# Design review: a minibinder for a ParB/Srx family protein

The target was a ParB/Srx family N-terminal domain-containing protein from Enterobacterales, possibly just one domain of it. All structures and binding outcomes here were computed, and none was measured.

Target sequence: MYSPYSEIYLQERQQKDKYEGIGMEYEGMPEDKWPKLYIKWDLRPENFHYSLDGENADSVLKLYKNGFSIGKASIGDIYENLFKNSIVGNSNDFWNVCDKRKACGVLGRWKEKELITPPIIRPYNNELIIAGGNHRFNVARLAGTKEITFITPTEDVDKISSIIPNVSWLPD

Starting design: MTEEERKEIVELLEKLKKAFPEKAEYFESLIKAVKENPFDQPLADLLRSIANFMKDAGDEETKKTIKKLLEIIK

Predicted complex (target, then binder):
């Protein structure tokens, strides 16, 4: 990603550094030591590419040509149906395997009441995978969030509904 | 995805299994998935998400292994 959007790239980097810095105070800490988090989701479709680590908007369009649908579900329903390789356990497990800077960025953003785009959830072999946004999903889960907003490729809506029947979908 | 790329992914996952012996069953599950299933978009998405989630884990050789895995999956 280059000019003519060099300014946008620099602004994004500065925002990342800012929130990573704010969150660093809590790096490695169990969730009972985290600050109060204001967990709110950025539902603007033009931003959904931020849920795929290292991908720009054009790359996301190539991967998910039909766009995303927005769902809401019990985080427990999602977690209980995760494919084993998407499961992260307690906060010690989380800190031992995550990209710590990104985890700190999530903590910093939600401490400062910033929005974060929802995790991308997909079906796989009648279970669920986290296709993007592992850090935001697990921070929200460990912080005690009961219901989570997620996004999924629109072609996956019916399959996800069969796996977690209590899911609700945002309209239109 | 070519059979050579599939074989290379398996080899990289074997290296990660050695690097994280406490997660051997975890990586064996991934290796089986890659060997036994079509390499479709959901499987690629799973591997990419795991690789990106673990980027900071392990020593420098492990980080290089994860980087190479990400290069192949794309």
């Amino acid at each position: 990603m280059y000019s003519p959007y060099s300014e946008i790239y620099l602004q994004e980097r500065q925002q990342k550094d800012k929130y990573e810095g704010i969150g660093m105070e809590y790096e490695g800490m169990p969730e009972d030591k985290w600050p109060k988090l204001y967990i709110k989701w950025d539902l603007r479709p033009e931003n959904f590419h931020y849920s795929l680590d290292g991908e720009n908007a054009d790359s996301v369009l190539k991967l998910y040509k039909n766009g995303f649908s927005i769902g809401k579900a019990s985080i427990g329903d999602i977690y209980e149906n995760l494919f084993k390789n998407s499961i992260v356990g307690n906060s010690n497990d989380f800190w031992n395997v995550c990209d710590k800077r990104k985890a700190c960025g999530v903590l910093g953003r939600w401490k400062e009441k910033e929005l974060i785009t929802p995790p991308i959830i997909r079906p796989y072999n009648n279970e669920l995978i986290i296709a993007g946004g592992n850090h935001r999903f697990n921070v929200a889960r460990l912080a005690g969030t009961k219901e989570i907003t997620f996004i999924t490729p629109t072609e996956d809506v019916d399959k996800i509904s069969s796996i977690i029947p209590n899911v609700s979908w945002l309209p239109d | 995805m070519t059979e050579e790329e599939r074989k290379e992914i398996v080899e990289l996952l074997e290296k990660l299994k050695k690097a994280f012996p406490e997660k051997a069953e975890y990586f064996e599950s991934l290796i089986k998935a890659v060997k036994e299933n079509p390499f479709d978009q959901p499987l690629a998405d799973l591997l990419r998400s795991i690789a990106n989630f673990m980027k900071d884990a392990g020593d420098e050789e492990t980080k290089k292994t994860i980087k190479k895995l990400l290069e192949i999956i794309k």

The 74-residue binder met the target mainly through helix 3. Its D45 paired with the target's R122, L46 rested against F83 and I129, and F53 sat among V88, F94, V97, C98, N134 and H135. Helix 2 gathered around the target's N85. Each round was compared with the parent sequence, the best design up to that point.

## Helix 3 and its neighbours

Following A33S and P42I in round 1, the binder was predicted to bind more tightly, and it became the parent sequence. In helix 3, proline had only grazed the target, whereas isoleucine lay against its R122, Y124 and I129. S33, in helix 2, stayed peripheral. The added nonpolar contact was a plausible cause, though neither substitution was tested alone.

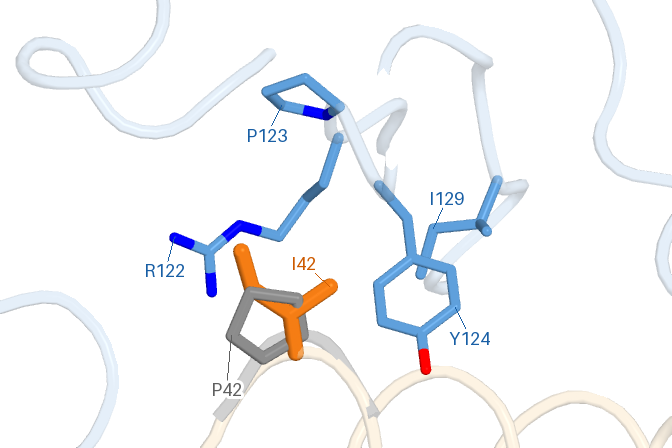
P42I beside the target's R122, Y124 and I129, with the old side chain gray, the new one orange and target residues blue. Dashes in these pictures mark polar contacts in a single prediction; the description keeps to bonds found in a majority of the models.

From what the model said, Q41L and L43I in round 2 likely diminished binding, and both were dropped. Both sat early in helix 3. Position 41 lost its faint contact with the target's L63 and R122, while I43 moved closer to Y124. These small shifts did not clearly explain the result.

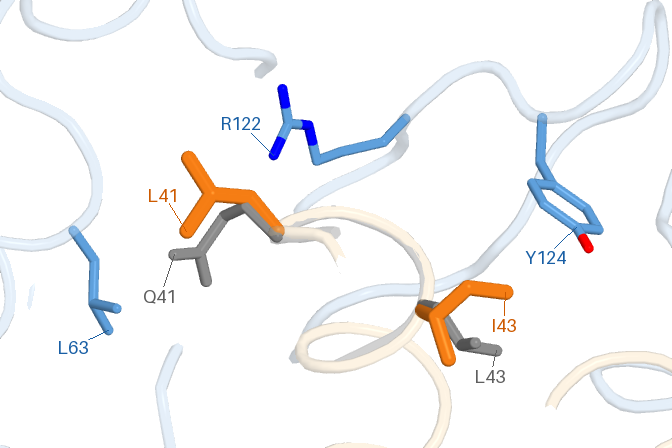
Q41L and L43I with the target's L63, R122 and Y124.

The bottom line on I50V in round 3 was poorer predicted binding, so the parent sequence stood. In mid-helix 3, isoleucine had brushed the target's N85, and valine made no lasting contact. The binder's S49 also lost a backbone hydrogen bond to the target's N134, suggesting that the smaller side chain unsettled its neighbours.

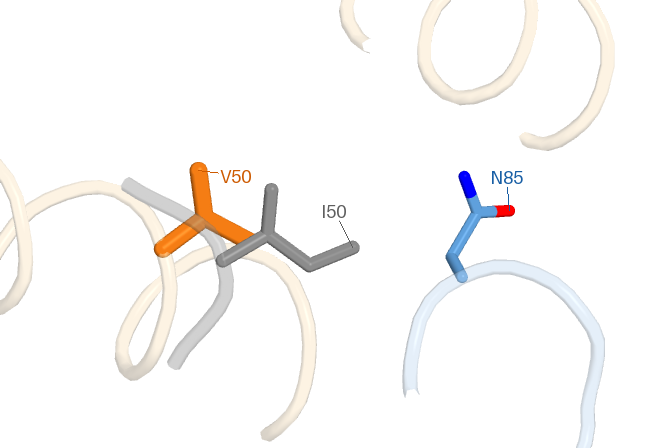
I50V with the target's N85.

## The end of helix 3

Carrying N52D and D56P in round 4, the modelled complex appeared about as stable as the parent's, and neither was kept. D52 gained a salt bridge to the target's K102 but put a negative charge beside its D53. In the following loop, P56 gave up both contact and charge repulsion with the target's D99. Gains and losses may have cancelled.

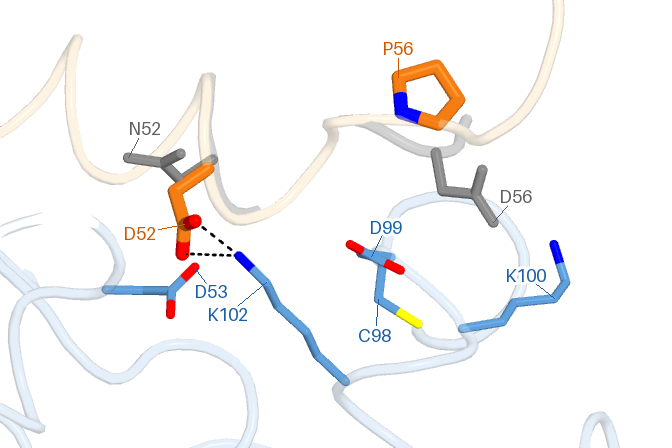
N52D and D56P with the target's D53, D99 and K102.

Computationally, the binder carrying D45E and F53N in round 5 bound less favorably than the parent sequence and was set aside. E45 kept the links to the target's Y64 and R122. N53 retained backbone hydrogen bonding but lost the ring's contacts, including the target's V88, F94 and V97. Vacating that largely hydrophobic pocket seemed the likelier cost.

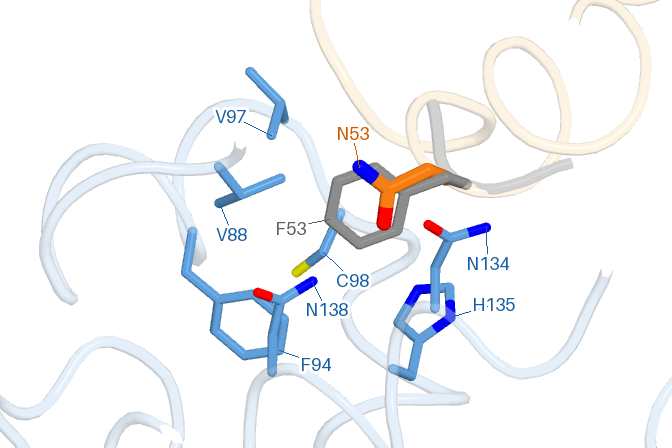
F53N with the target's V88, F94, V97 and H135.

## The middle of helix 3

With L46V in round 6, binding was expected to tighten, and the substitution was carried forward. Valine kept the target's I129 but no longer reached F83. The binder's loop residue K23 gained a hydrogen bond to the target's I87 backbone and a salt bridge to D93, while the binder's Y26 lost its hydrogen bonds to the target's N85. Any benefit may have come from this reseating.

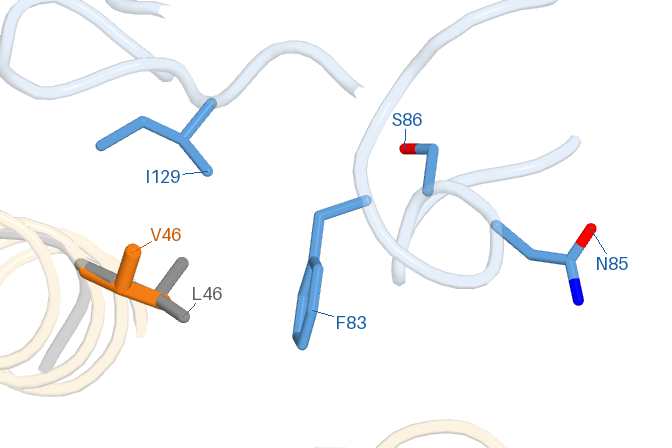
L46V with the target's F83 and I129.

According to the model, D45E alone in round 7 likely enhanced binding, and it joined the parent sequence. Glutamate preserved the hydrogen bond to the target's Y64 and the salt bridge to R122, and traded contact with A131 for contact with Y64. Its extra methylene probably suited that reach, pointing to F53N as the liability in round 5.

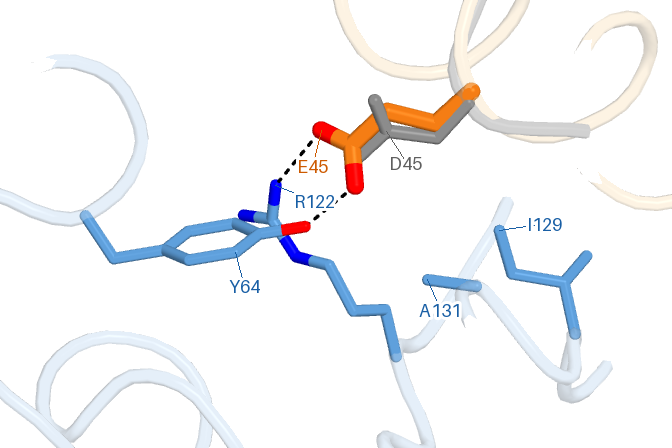
D45E with the target's Y64, R122 and A131.

The verdict on S49P in round 8 was far poorer predicted binding, and it was discarded. Serine had hydrogen-bonded to the target's I130 backbone and N134 while fitting against A131. With proline, the complex could not be modelled reliably. Proline lacks the hydroxyl and probably also distorted the helix.

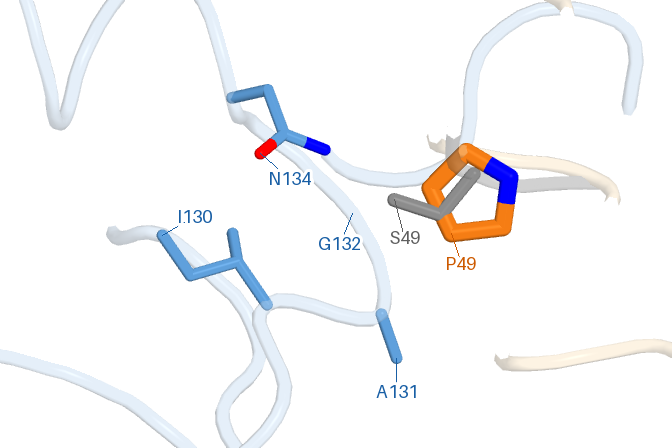
S49P with the target's I130, A131 and N134.

With S49E in round 9, the predicted complex looked less stable, so serine stayed. Glutamate touched the target's A131 and G132 and hydrogen-bonded to N134, but lost the bond to the I130 backbone. This spot apparently suited a small donor able to bond to a backbone carbonyl, which a carboxylate cannot normally do.

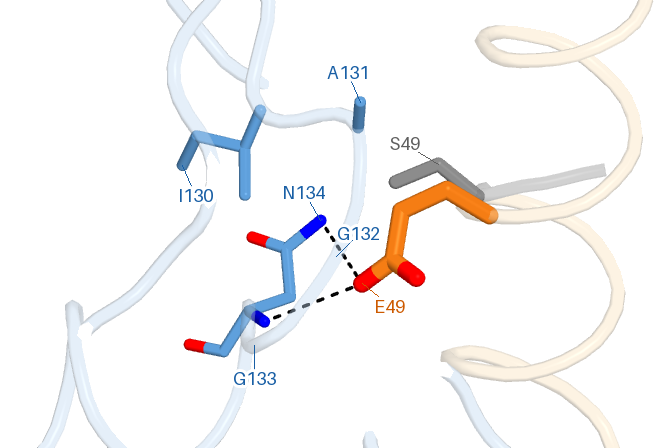
S49E with the target's I130, A131, G132 and N134.

## Helix 2, the preceding loop and position 45

In the calculations, the binder with S29T and L30A in round 10 bound far less favorably, and the pair was rejected. In helix 2, position 29 shifted from the target's K84 to F83, while alanine surrendered leucine's contact with F83. The binder's K23 also lost close contact with the target's I87 and D93. Lost hydrophobic bulk may have loosened this flank, though either substitution could have contributed.

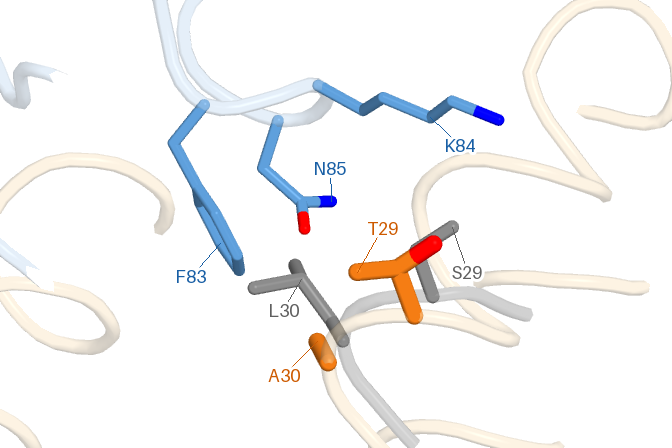
S29T and L30A with the target's F83, K84 and N85.

After K23R and E45Q in round 11, the binder was predicted to bind much less tightly, leaving the parent sequence unchanged. R23 kept lysine's polar links to the target's I87 and D93. Neutral Q45 still hydrogen-bonded to the target's Y64 and R122 but could not form the salt bridge. The missing charge was the more obvious suspect, although the pairing left that unproven.

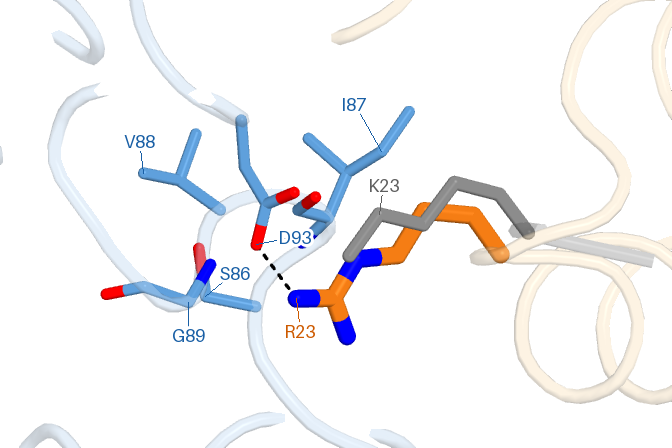
K23R with the target's I87 and D93.

The model indicated that Y26I and E45D in round 12 likely weakened binding greatly, and neither was retained. In helix 2, tyrosine had covered the target's F83, S86 and I87, whereas isoleucine met K84 and I87. D45 kept its polar partners but lost the snug fit against the target's Y64. Round 7 had already favored glutamate, and losing the aromatic ring may have added to the cost.

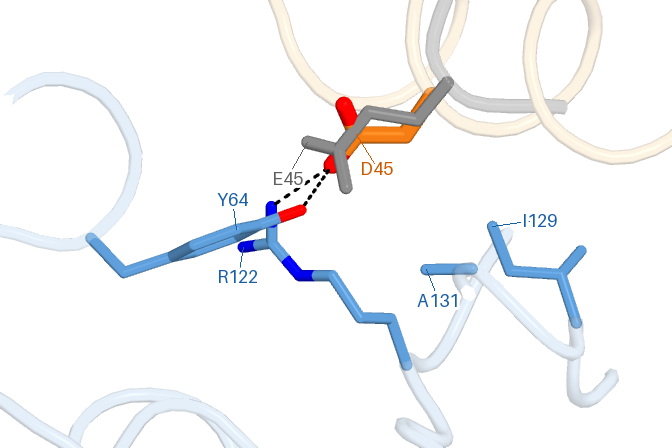
E45D with the target's Y64 and R122.

## Along helix 3

For I42A and D56Q in round 13, the upshot was essentially unchanged predicted binding, and the parent sequence remained. A42 kept the target's Y124 but lost R122, while the binder's L43 and E45 picked up contacts with those two residues. Q56 stayed against the target's D99 without the repulsion. Either relief offset a loss, or neither position mattered much.

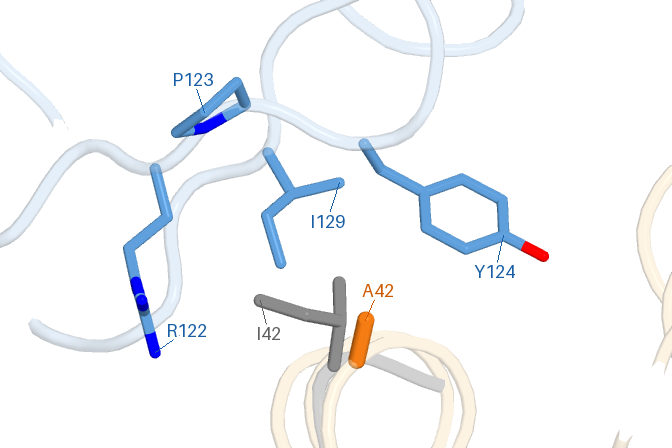
I42A with the target's R122 and Y124.

Bearing N37A and V46L in round 14, the computed complex appeared more stable, and this design became the parent sequence. Loop position 37 only skimmed the target's Y124 before and after. L46 regained the target's F83 and kept I129, while the binder's I42 and L43 settled against the target's I129 and Y124. Since valine had won in round 6, either the preference depended on context or N37A supplied the gain.

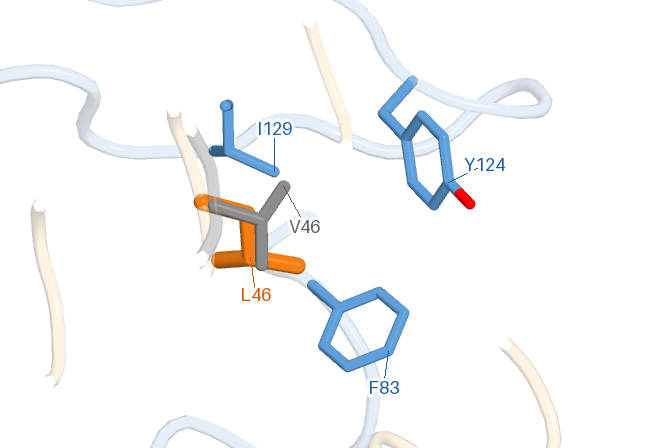
V46L with the target's F83, Y124 and I129.

Computationally, the binder carrying F53E in round 15 bound far less favorably, and phenylalanine was kept. The ring had nestled among the target's I87, V88, F94, V97, C98 and H135, and glutamate yielded no trustworthy binding arrangement. Burying a charge there was probably costly, consistent with the result for polar asparagine.

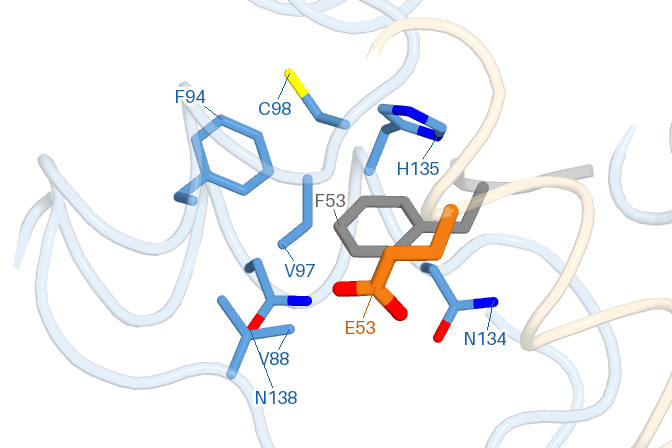
F53E with the target's V88, F94, V97 and H135.

## The whole interface

The best design came from round 14 and differed from the start by A33S, N37A, P42I and D45E. Its predicted binding was far better than the starting design's, with a confidently modelled interface.

Final design: MTEEERKEIVELLEKLKKAFPEKAEYFESLIKSVKEAPFDQILAELLRSIANFMKDAGDEETKKTIKKLLEIIK

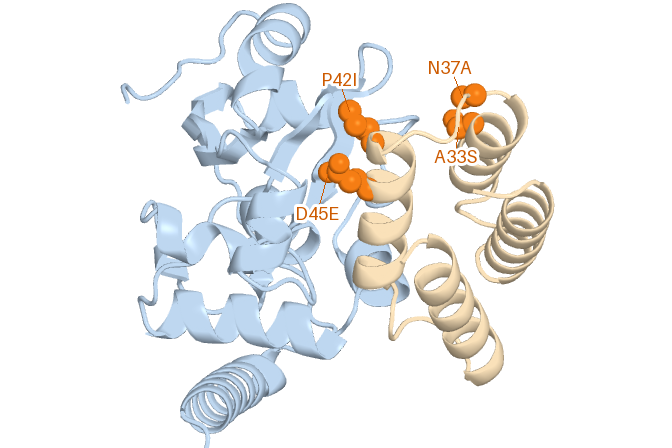
The final complex, with the target pale blue, the binder pale orange and side chains that differ from the start as orange spheres.

The predictions favored three anchors on binder helix 3: glutamate at 45 for the target's Y64 and R122, serine at 49 for its I130 backbone and N134, and phenylalanine at 53 for the pocket around its F94 and V97. Around these, they favored isoleucine over valine at 50 and accepted leucine or valine at 46. Nonpolar side chains at 42 appeared compatible with the target's Y124, with no clear need for bulk.

On less direct evidence from paired substitutions, they favored keeping the binder's Y26 and L30 against the target's F83, with K23 reaching its D93. The changes to avoid, by these predictions, were polar or charged residues at 53, proline or glutamate at 49, and a shorter or probably an uncharged side chain at 45.